# Changes to a nanobody designed against a cupin barrel protein

The target is the Cupin 2 conserved barrel domain-containing protein of Methylocella tundrae, possibly a single domain of it.

Target sequence: MSRCVRLYSGTDGQSHVEELEWPVGEKRPVRLVHIEESPPGSALDWHVAPCEQYVVTLLGMLEFTTRDGETFILAPGDVLLADDTTGSGHRWRLIDASPWRRMYVEFVRS

Starting nanobody, numbered sequentially along the chain: QVQLQESGGGLVQAGGSLRLSCAASGSITSSTPMGWYRQAPGKQREFVAISFGDIIGYAGSVKGRFTISRDNAKNTVYLQMNSLEPEDTAVYYCNVNYRFKSYWGQGTQVTVSA

Modelled complex:
Amino acid sequence: MSRCVRLYSGTDGQSHVEELEWPVGEKRPVRLVHIEESPPGSALDWHVAPCEQYVVTLLGMLEFTTRDGETFILAPGDVLLADDTTGSGHRWRLIDASPWRRMYVEFVRS
Amino acid sequence: QVQLQESGGGLVQAGGSLRLSCAASGSITSSTPMGWYRQAPGKQREFVAISFGDIIGYAGSVKGRFTISRDNAKNTVYLQMNSLEPEDTAVYYCNVNYRFKSYWGQGTQVTVSA
């Protein structure tokens, strides 16, 4: 069953994770959409989300970790709302043998 | 919160098979990720296999030889390891990701002799 997960910056300056209810029917202005692919074995060390965005995984299994030690896995069909644009950030690594193909949906800054 | 009981490790000759089991206690569901990682001496812990919901995933090095399965009524995950190679020698750890935290078993040794 697909999940919707949110990363956000807490008042403690740390990235935190929560499960979201699916935002069925919600409409939001979008700045741009792009598809990216990273090869097997890819990882990215500690960073913040560059903007509030959906990250929709189309292929691959990704392990995400926050500095506080929370972790979650994104698989095809999962949606991440990446909103931890400040603070301690997160890191990710691709854990299965496929490339990570994903769609980014960047929201208009409010 | 989550307690894990692993079993099934041992010594086996190359080409042989072993089956690992891991029973989890606590309030987990079929969508709670459960899986296996392993750590060989002097190496980092690496992903082996995972199961959650309808999703099953494998590391490339074990795909086609290892099979993960799950009995949700018993909160138990299994790893059937076939065609074992000496490179599979490691401590195998059960992992449960519950409420965004990883819980680990104590590990079970698998040794594959040439």

All structures and binding outcomes described here are computed predictions, not measurements.

## Round 1: phenylalanine 100 to lysine, serine 102 to valine

Both changes fall in the binder's CDR3. Phe100 rests against target Val5, Val17, Glu18, Glu19 and Phe72 and shares a backbone hydrogen bond with Thr71, which binder Ser102 only grazes. The predicted call is sharply reduced binding. The variant finds no reliable placement, and this round cannot separate the two changes. The starting sequence remains the working design.

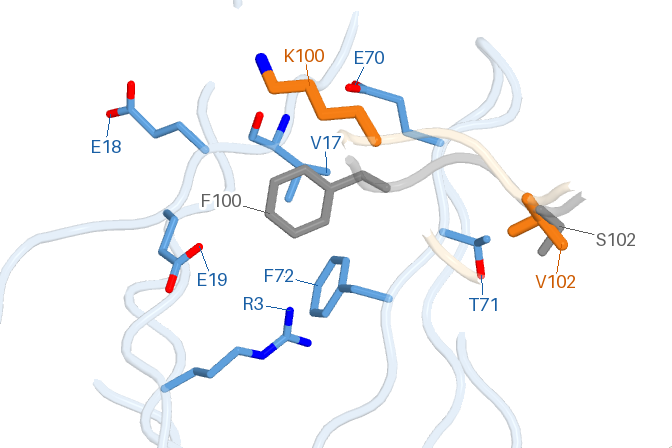
Phenylalanine 100 to lysine and serine 102 to valine, laid onto the earlier pose near target Val17, Glu19 and Phe72, with old side chains gray, new ones orange and target residues blue. These views use one predicted model apiece and draw its polar contacts as dashes; the description keeps to bonds found in a majority of the models.

## Round 2: phenylalanine 100 to leucine

Leucine replaces the ring that meets target Val5, Val17 and Phe72. Introduced into this binder, it severely impairs predicted binding. No dependable complex emerges, suggesting that a smaller hydrophobic side chain cannot substitute for the broad, flat ring. Phe100 stays.

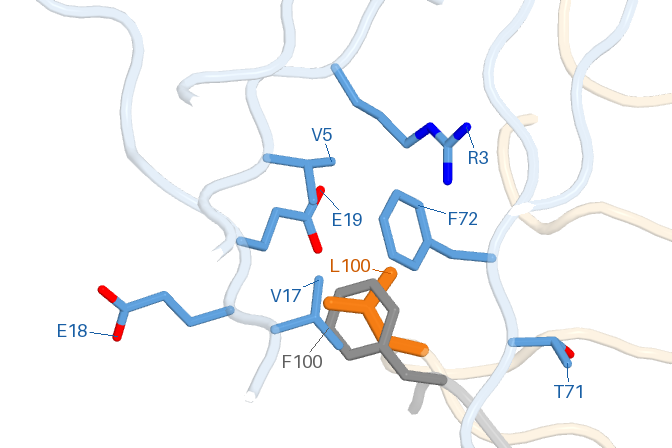
Phenylalanine 100 to leucine, with target Val5, Val17 and Phe72.

## Round 3: glycine 53 to histidine

Gly53, in the binder's CDR2, brushes target Met1. With histidine here, predicted binding goes down. His53 is just as marginal a contact. In CDR3, Ser102 gains a hydrogen bond to target Thr71, but Asn97 loses its packing and Phe100 its backbone bond with that residue. The added side chain may shift how the binder sits, and Gly53 is retained.

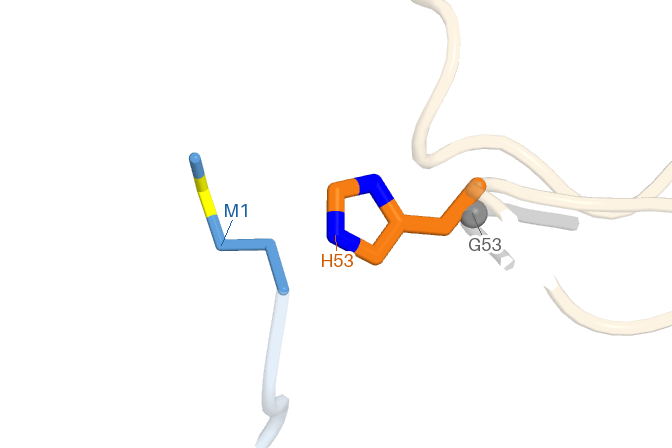
Glycine 53 to histidine near target Met1, with the old binder laid onto the new pose.

## Round 4: aspartate 54 to glycine

Asp54, also in CDR2, makes only glancing contact with target Met1. The prediction for glycine is essentially unchanged binding. Gly54 has no persistent partner, so the aspartate probably contributes little. The change is not adopted.

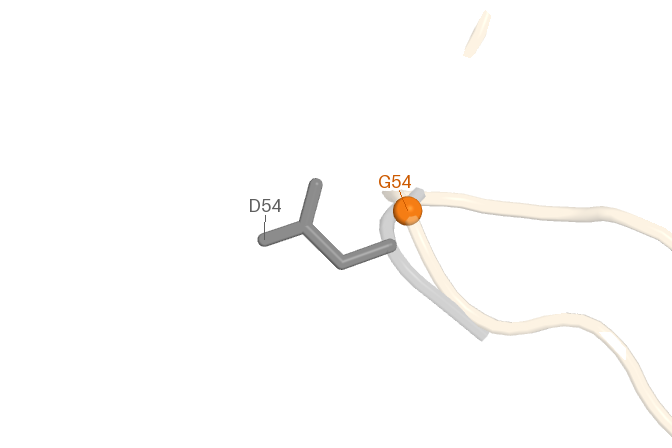
Aspartate 54 to glycine, with no target residue near enough to draw.

## Round 5: phenylalanine 100 to asparagine

A small amide replaces the binder's ring beside target Val17 and Phe72. In this binder, the change greatly weakens predicted binding. The complex cannot be placed with confidence, plausibly because asparagine is too short and polar to cover these residues. Phe100 is kept.

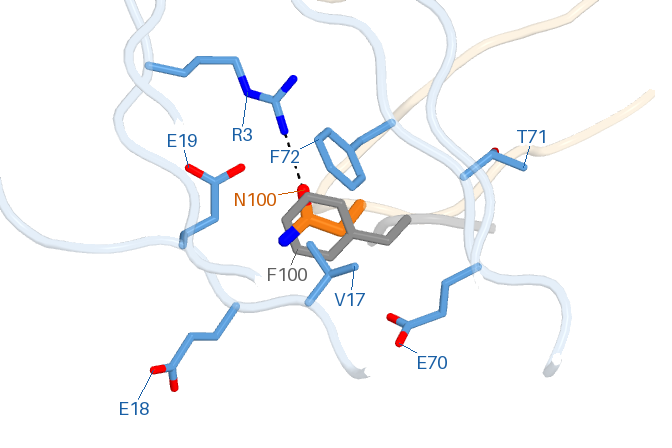
Phenylalanine 100 to asparagine, with target Val17, Glu19 and Phe72.

## Round 6: glycine 53 to asparagine

Binder Gly53, lightly touching target Met1, becomes asparagine. Predicted binding falls. Asn53 hydrogen-bonds to the Met1 backbone, and new contacts include a salt bridge from binder Arg99 to target Glu19. However, binder Ile50, Asn97 and Phe100 lose their packing against target Met61, Thr71 and Glu18, respectively. As with histidine, a side chain here seems to disturb the wider fit, so glycine remains.

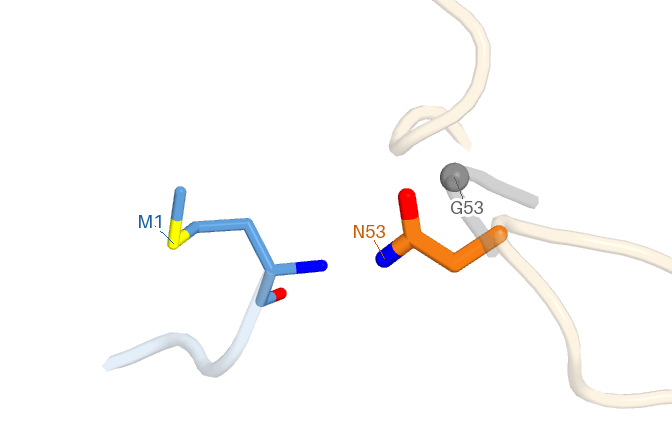
Glycine 53 to asparagine, with target Met1.

## Round 7: phenylalanine 100 to lysine

Lysine alone now replaces the binder's ring among target Val17, Glu18, Glu19 and Phe72. The computed verdict is much weaker binding. Again no reliable pose appears, so this change suffices to explain round 1. The nearby glutamates apparently cannot compensate for the lost ring, and the working design stands.

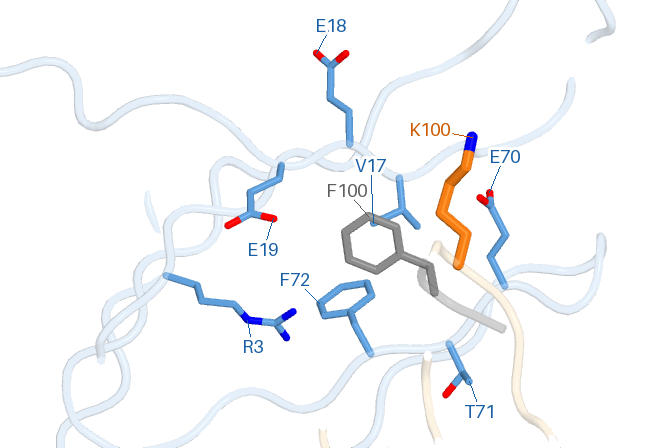
Phenylalanine 100 to lysine, laid onto the earlier pose near target Glu18, Glu19 and Phe72.

## Round 8: phenylalanine 52 to tyrosine, asparagine 97 to methionine

Binder Phe52, in CDR2, lies against target Ile73. Asn97, in CDR3, contacts target Thr71 and hydrogen-bonds to its backbone. Introduced together, the changes improve predicted binding.

Tyr52 meets target Arg3, Ile73 and Ala75 and hydrogen-bonds to Asp78, presumably through its new hydroxyl. Met97 gives up the hydrogen bond but stretches along target Thr71, Phe72 and Ile73. Either could explain the gain, and both enter the working design.

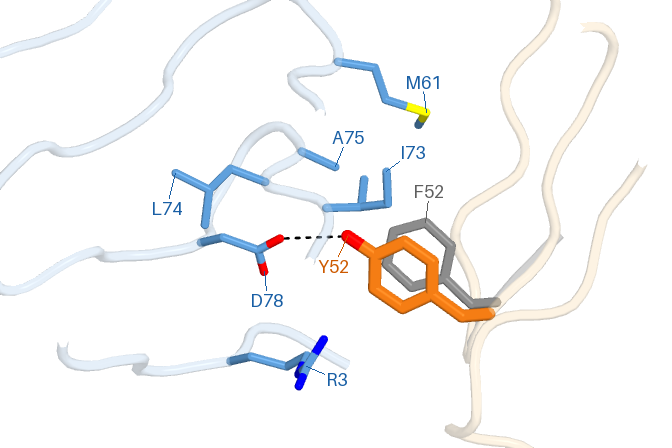
Phenylalanine 52 to tyrosine, with target Arg3, Ile73, Ala75 and Asp78.

## Round 9: aspartate 54 to serine

Binder Asp54, at the fringe of target Met1, becomes serine. Predicted binding stays put. Ser54 makes the same faint contact, suggesting that charge matters little here. Asp54 is retained.

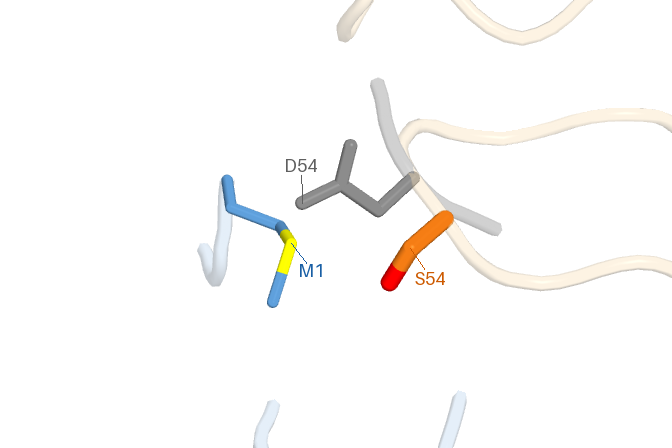
Aspartate 54 to serine, with target Met1.

## Round 10: phenylalanine 100 to proline

Binder Phe100 now touches target Glu70 as well as its earlier partners. The predicted call for proline is a large loss of binding. Pro100 contacts only target Glu18 and Glu19, the latter through a backbone hydrogen bond.

Some contacts appear elsewhere, but binder Tyr37, Ile50 and Met97 lose their interactions with target Glu63, Met61 and Thr71, respectively. Proline has neither an aromatic ring nor a backbone NH, which probably forces a different seating. Phe100 stays.

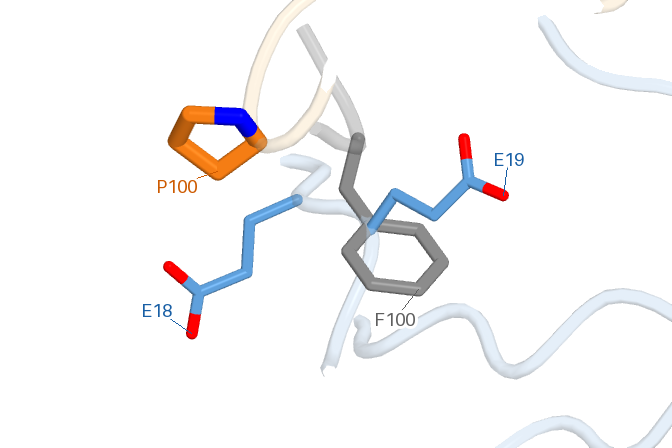
Phenylalanine 100 to proline near target Glu18 and Glu19, with the old binder laid onto the new pose.

## Round 11: lysine 101 to arginine

Lys101, in the binder's CDR3, skims target Asp68, Glu70 and Thr71. Introducing arginine strengthens predicted binding. Arg101 forms a salt bridge with Asp68, hydrogen-bonds to its backbone and lies along target Gly69 and Glu70. Since the charge is unchanged, the gain likely reflects the reach and extra hydrogen-bond donors of the guanidinium group. Arg101 is carried forward.

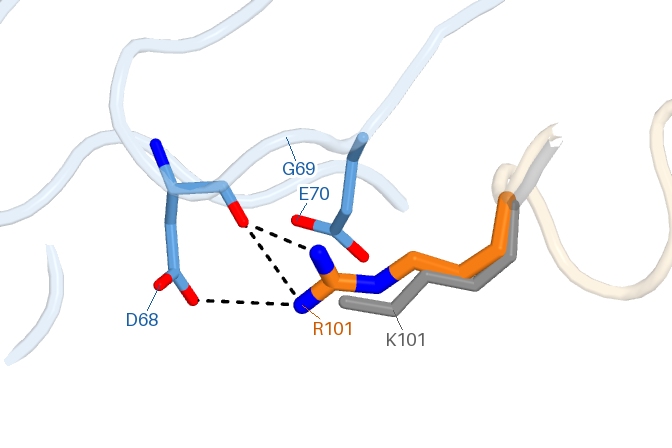
Lysine 101 to arginine, with target Asp68, Gly69 and Glu70.

## Round 12: aspartate 54 to asparagine, tyrosine 58 to arginine

In the working design's CDR2, Asp54 now hydrogen-bonds to the backbone of target Met1, and Tyr58 grazes target Asp96. With both changed, predicted binding holds about level. Asn54 has no lasting contact, while Arg58 only brushes target Asp96 and Ala97 without forming a salt bridge. Both side chains seem peripheral, and neither change is kept.

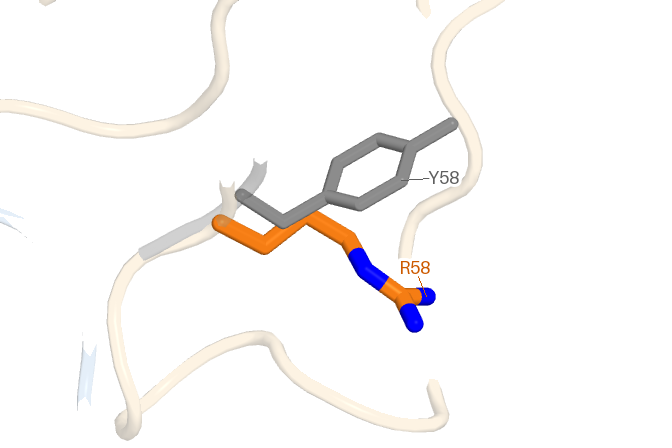
Tyrosine 58 to arginine, with no target residue near enough to draw.

## Round 13: glycine 57 to methionine, phenylalanine 100 to leucine

Binder Gly57, in CDR2, lightly touches target Met61, while Phe100 occupies its site by target Val17 and Phe72. The prediction for the pair is greatly reduced binding. No trustworthy pose is found. Leucine alone did the same in round 2, so the methionine's effect is unknown. Both changes are dropped.

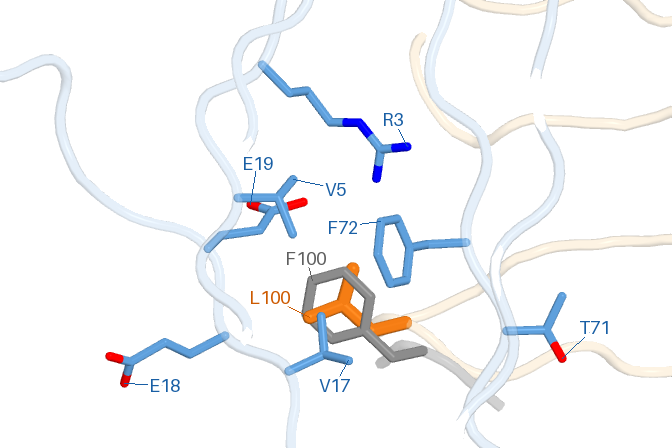
Phenylalanine 100 to leucine, with target Val5, Val17, Thr71 and Phe72.

## Round 14: methionine 97 to histidine

Binder Met97 runs along target Thr71, Phe72 and Ile73. In this binder, histidine improves predicted binding. His97 keeps Thr71 and Ile73 but trades Phe72 for contact and a hydrogen bond with target Glu63. Binder Phe47 also gains packing with target Asp96, and Tyr52 with Met61 and Asp78. A polar ring may suit this boundary between hydrophobic and acidic residues. His97 joins the working design.

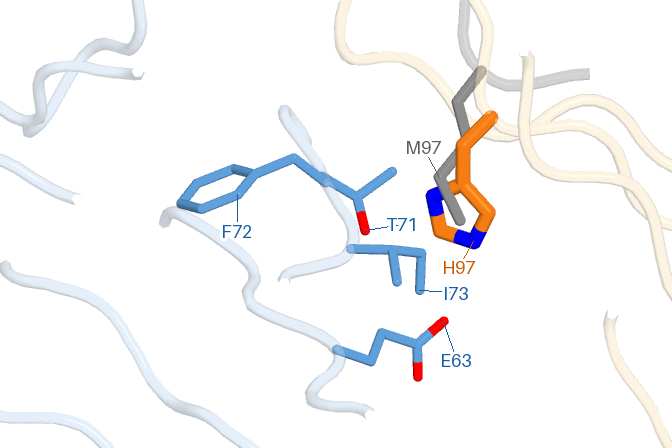
Methionine 97 to histidine, with target Glu63, Thr71, Phe72 and Ile73.

## Round 15: isoleucine 55 to arginine

Ile55, in the binder's CDR2, sits against target Met61 and Pro76. With arginine, predicted binding goes up. Arg55 lies across target Ala75 and Pro76, hydrogen-bonds to the Pro76 backbone and forms a salt bridge with Asp78. These polar links apparently outweigh the Met61 packing lost both here and at binder Tyr52. Arg55 is adopted.

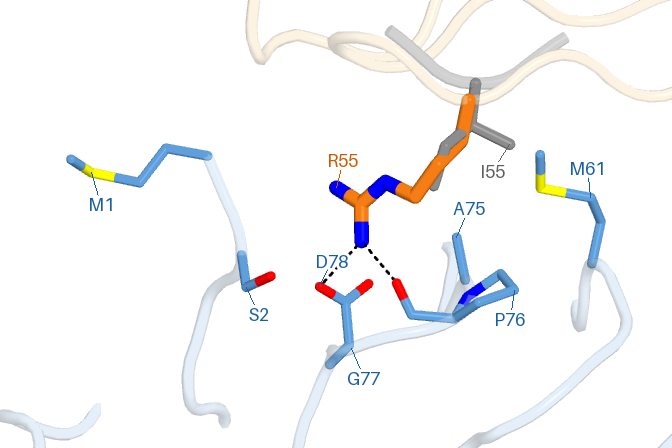
Isoleucine 55 to arginine, with target Met61, Ala75, Pro76 and Asp78.

## Round 16: glycine 57 to arginine

Binder Gly57 just reaches target Met61 and Asp96. The predicted call for arginine is far weaker binding. Arg57 contacts Met61 and forms a salt bridge with Asp96, and binder His97 regains a hydrogen bond to target Glu63. However, binder Tyr37 loses its bond to Glu63, and Tyr58 its backbone bond with target Ala97. A bulky residue may displace the binder, though the contacts do not fully explain so large a drop. Gly57 stays.

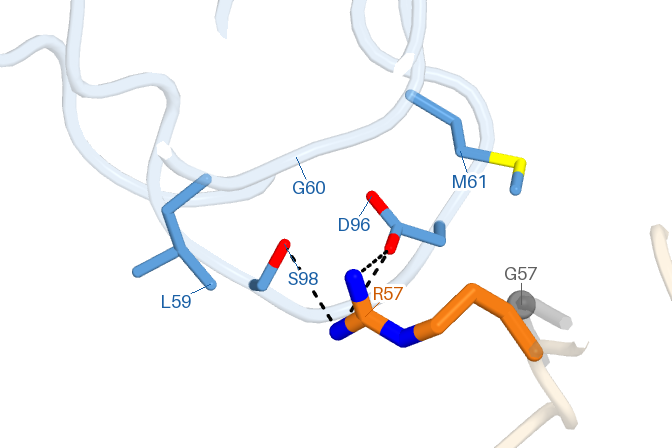
Glycine 57 to arginine, with target Met61 and Asp96.

## The resulting design

The best design is that of round 15, which carries Tyr52, Arg55, His97 and Arg101. Its interface is confidently modelled, and it is predicted to bind far better than the starting nanobody.

Final sequence: QVQLQESGGGLVQAGGSLRLSCAASGSITSSTPMGWYRQAPGKQREFVAISYGDRIGYAGSVKGRFTISRDNAKNTVYLQMNSLEPEDTAVYYCNVHYRFRSYWGQGTQVTVSA

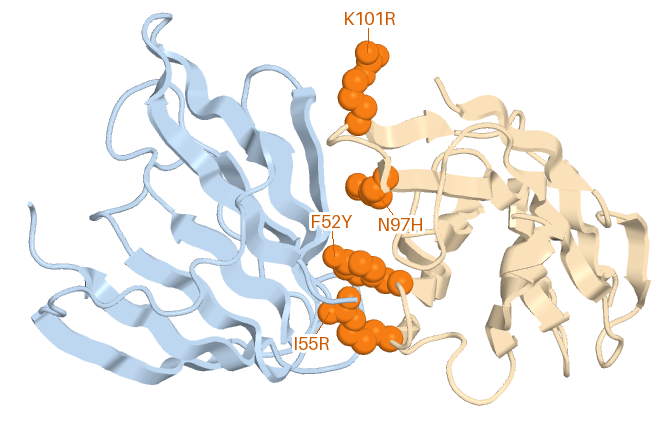
The final complex, with the target pale blue, the binder pale orange and side chains that differ from the start as orange spheres.

## What the target wants from a binder

Above all, the predictions favor phenylalanine at binder position 100, covering target Val5, Val17 and Phe72 while its backbone bonds to Thr71. Lysine, leucine, asparagine and proline all sharply lower predicted binding, and other aromatics are untested.

Target Ile73 gathers binder Pro33, Ile50, Tyr52 and His97, suggesting a need for rings and hydrophobic side chains around it. In the framework, Phe47 covers target Ile95 and Tyr37 hydrogen-bonds to Glu63.

The acidic residues nearby favor well-placed donors: binder Arg55 and Tyr52 both engage target Asp78, although the tyrosine is never tested alone. Histidine is preferred at 97 and arginine at 101, but their respective bonds to target Glu63 and Asp68 are not evident in the final model.

The predictions favor keeping glycine at binder positions 53 and 57, where a new hydrogen bond or salt bridge comes with losses elsewhere. Position 54 tolerates the small residues tried but gains nothing from them.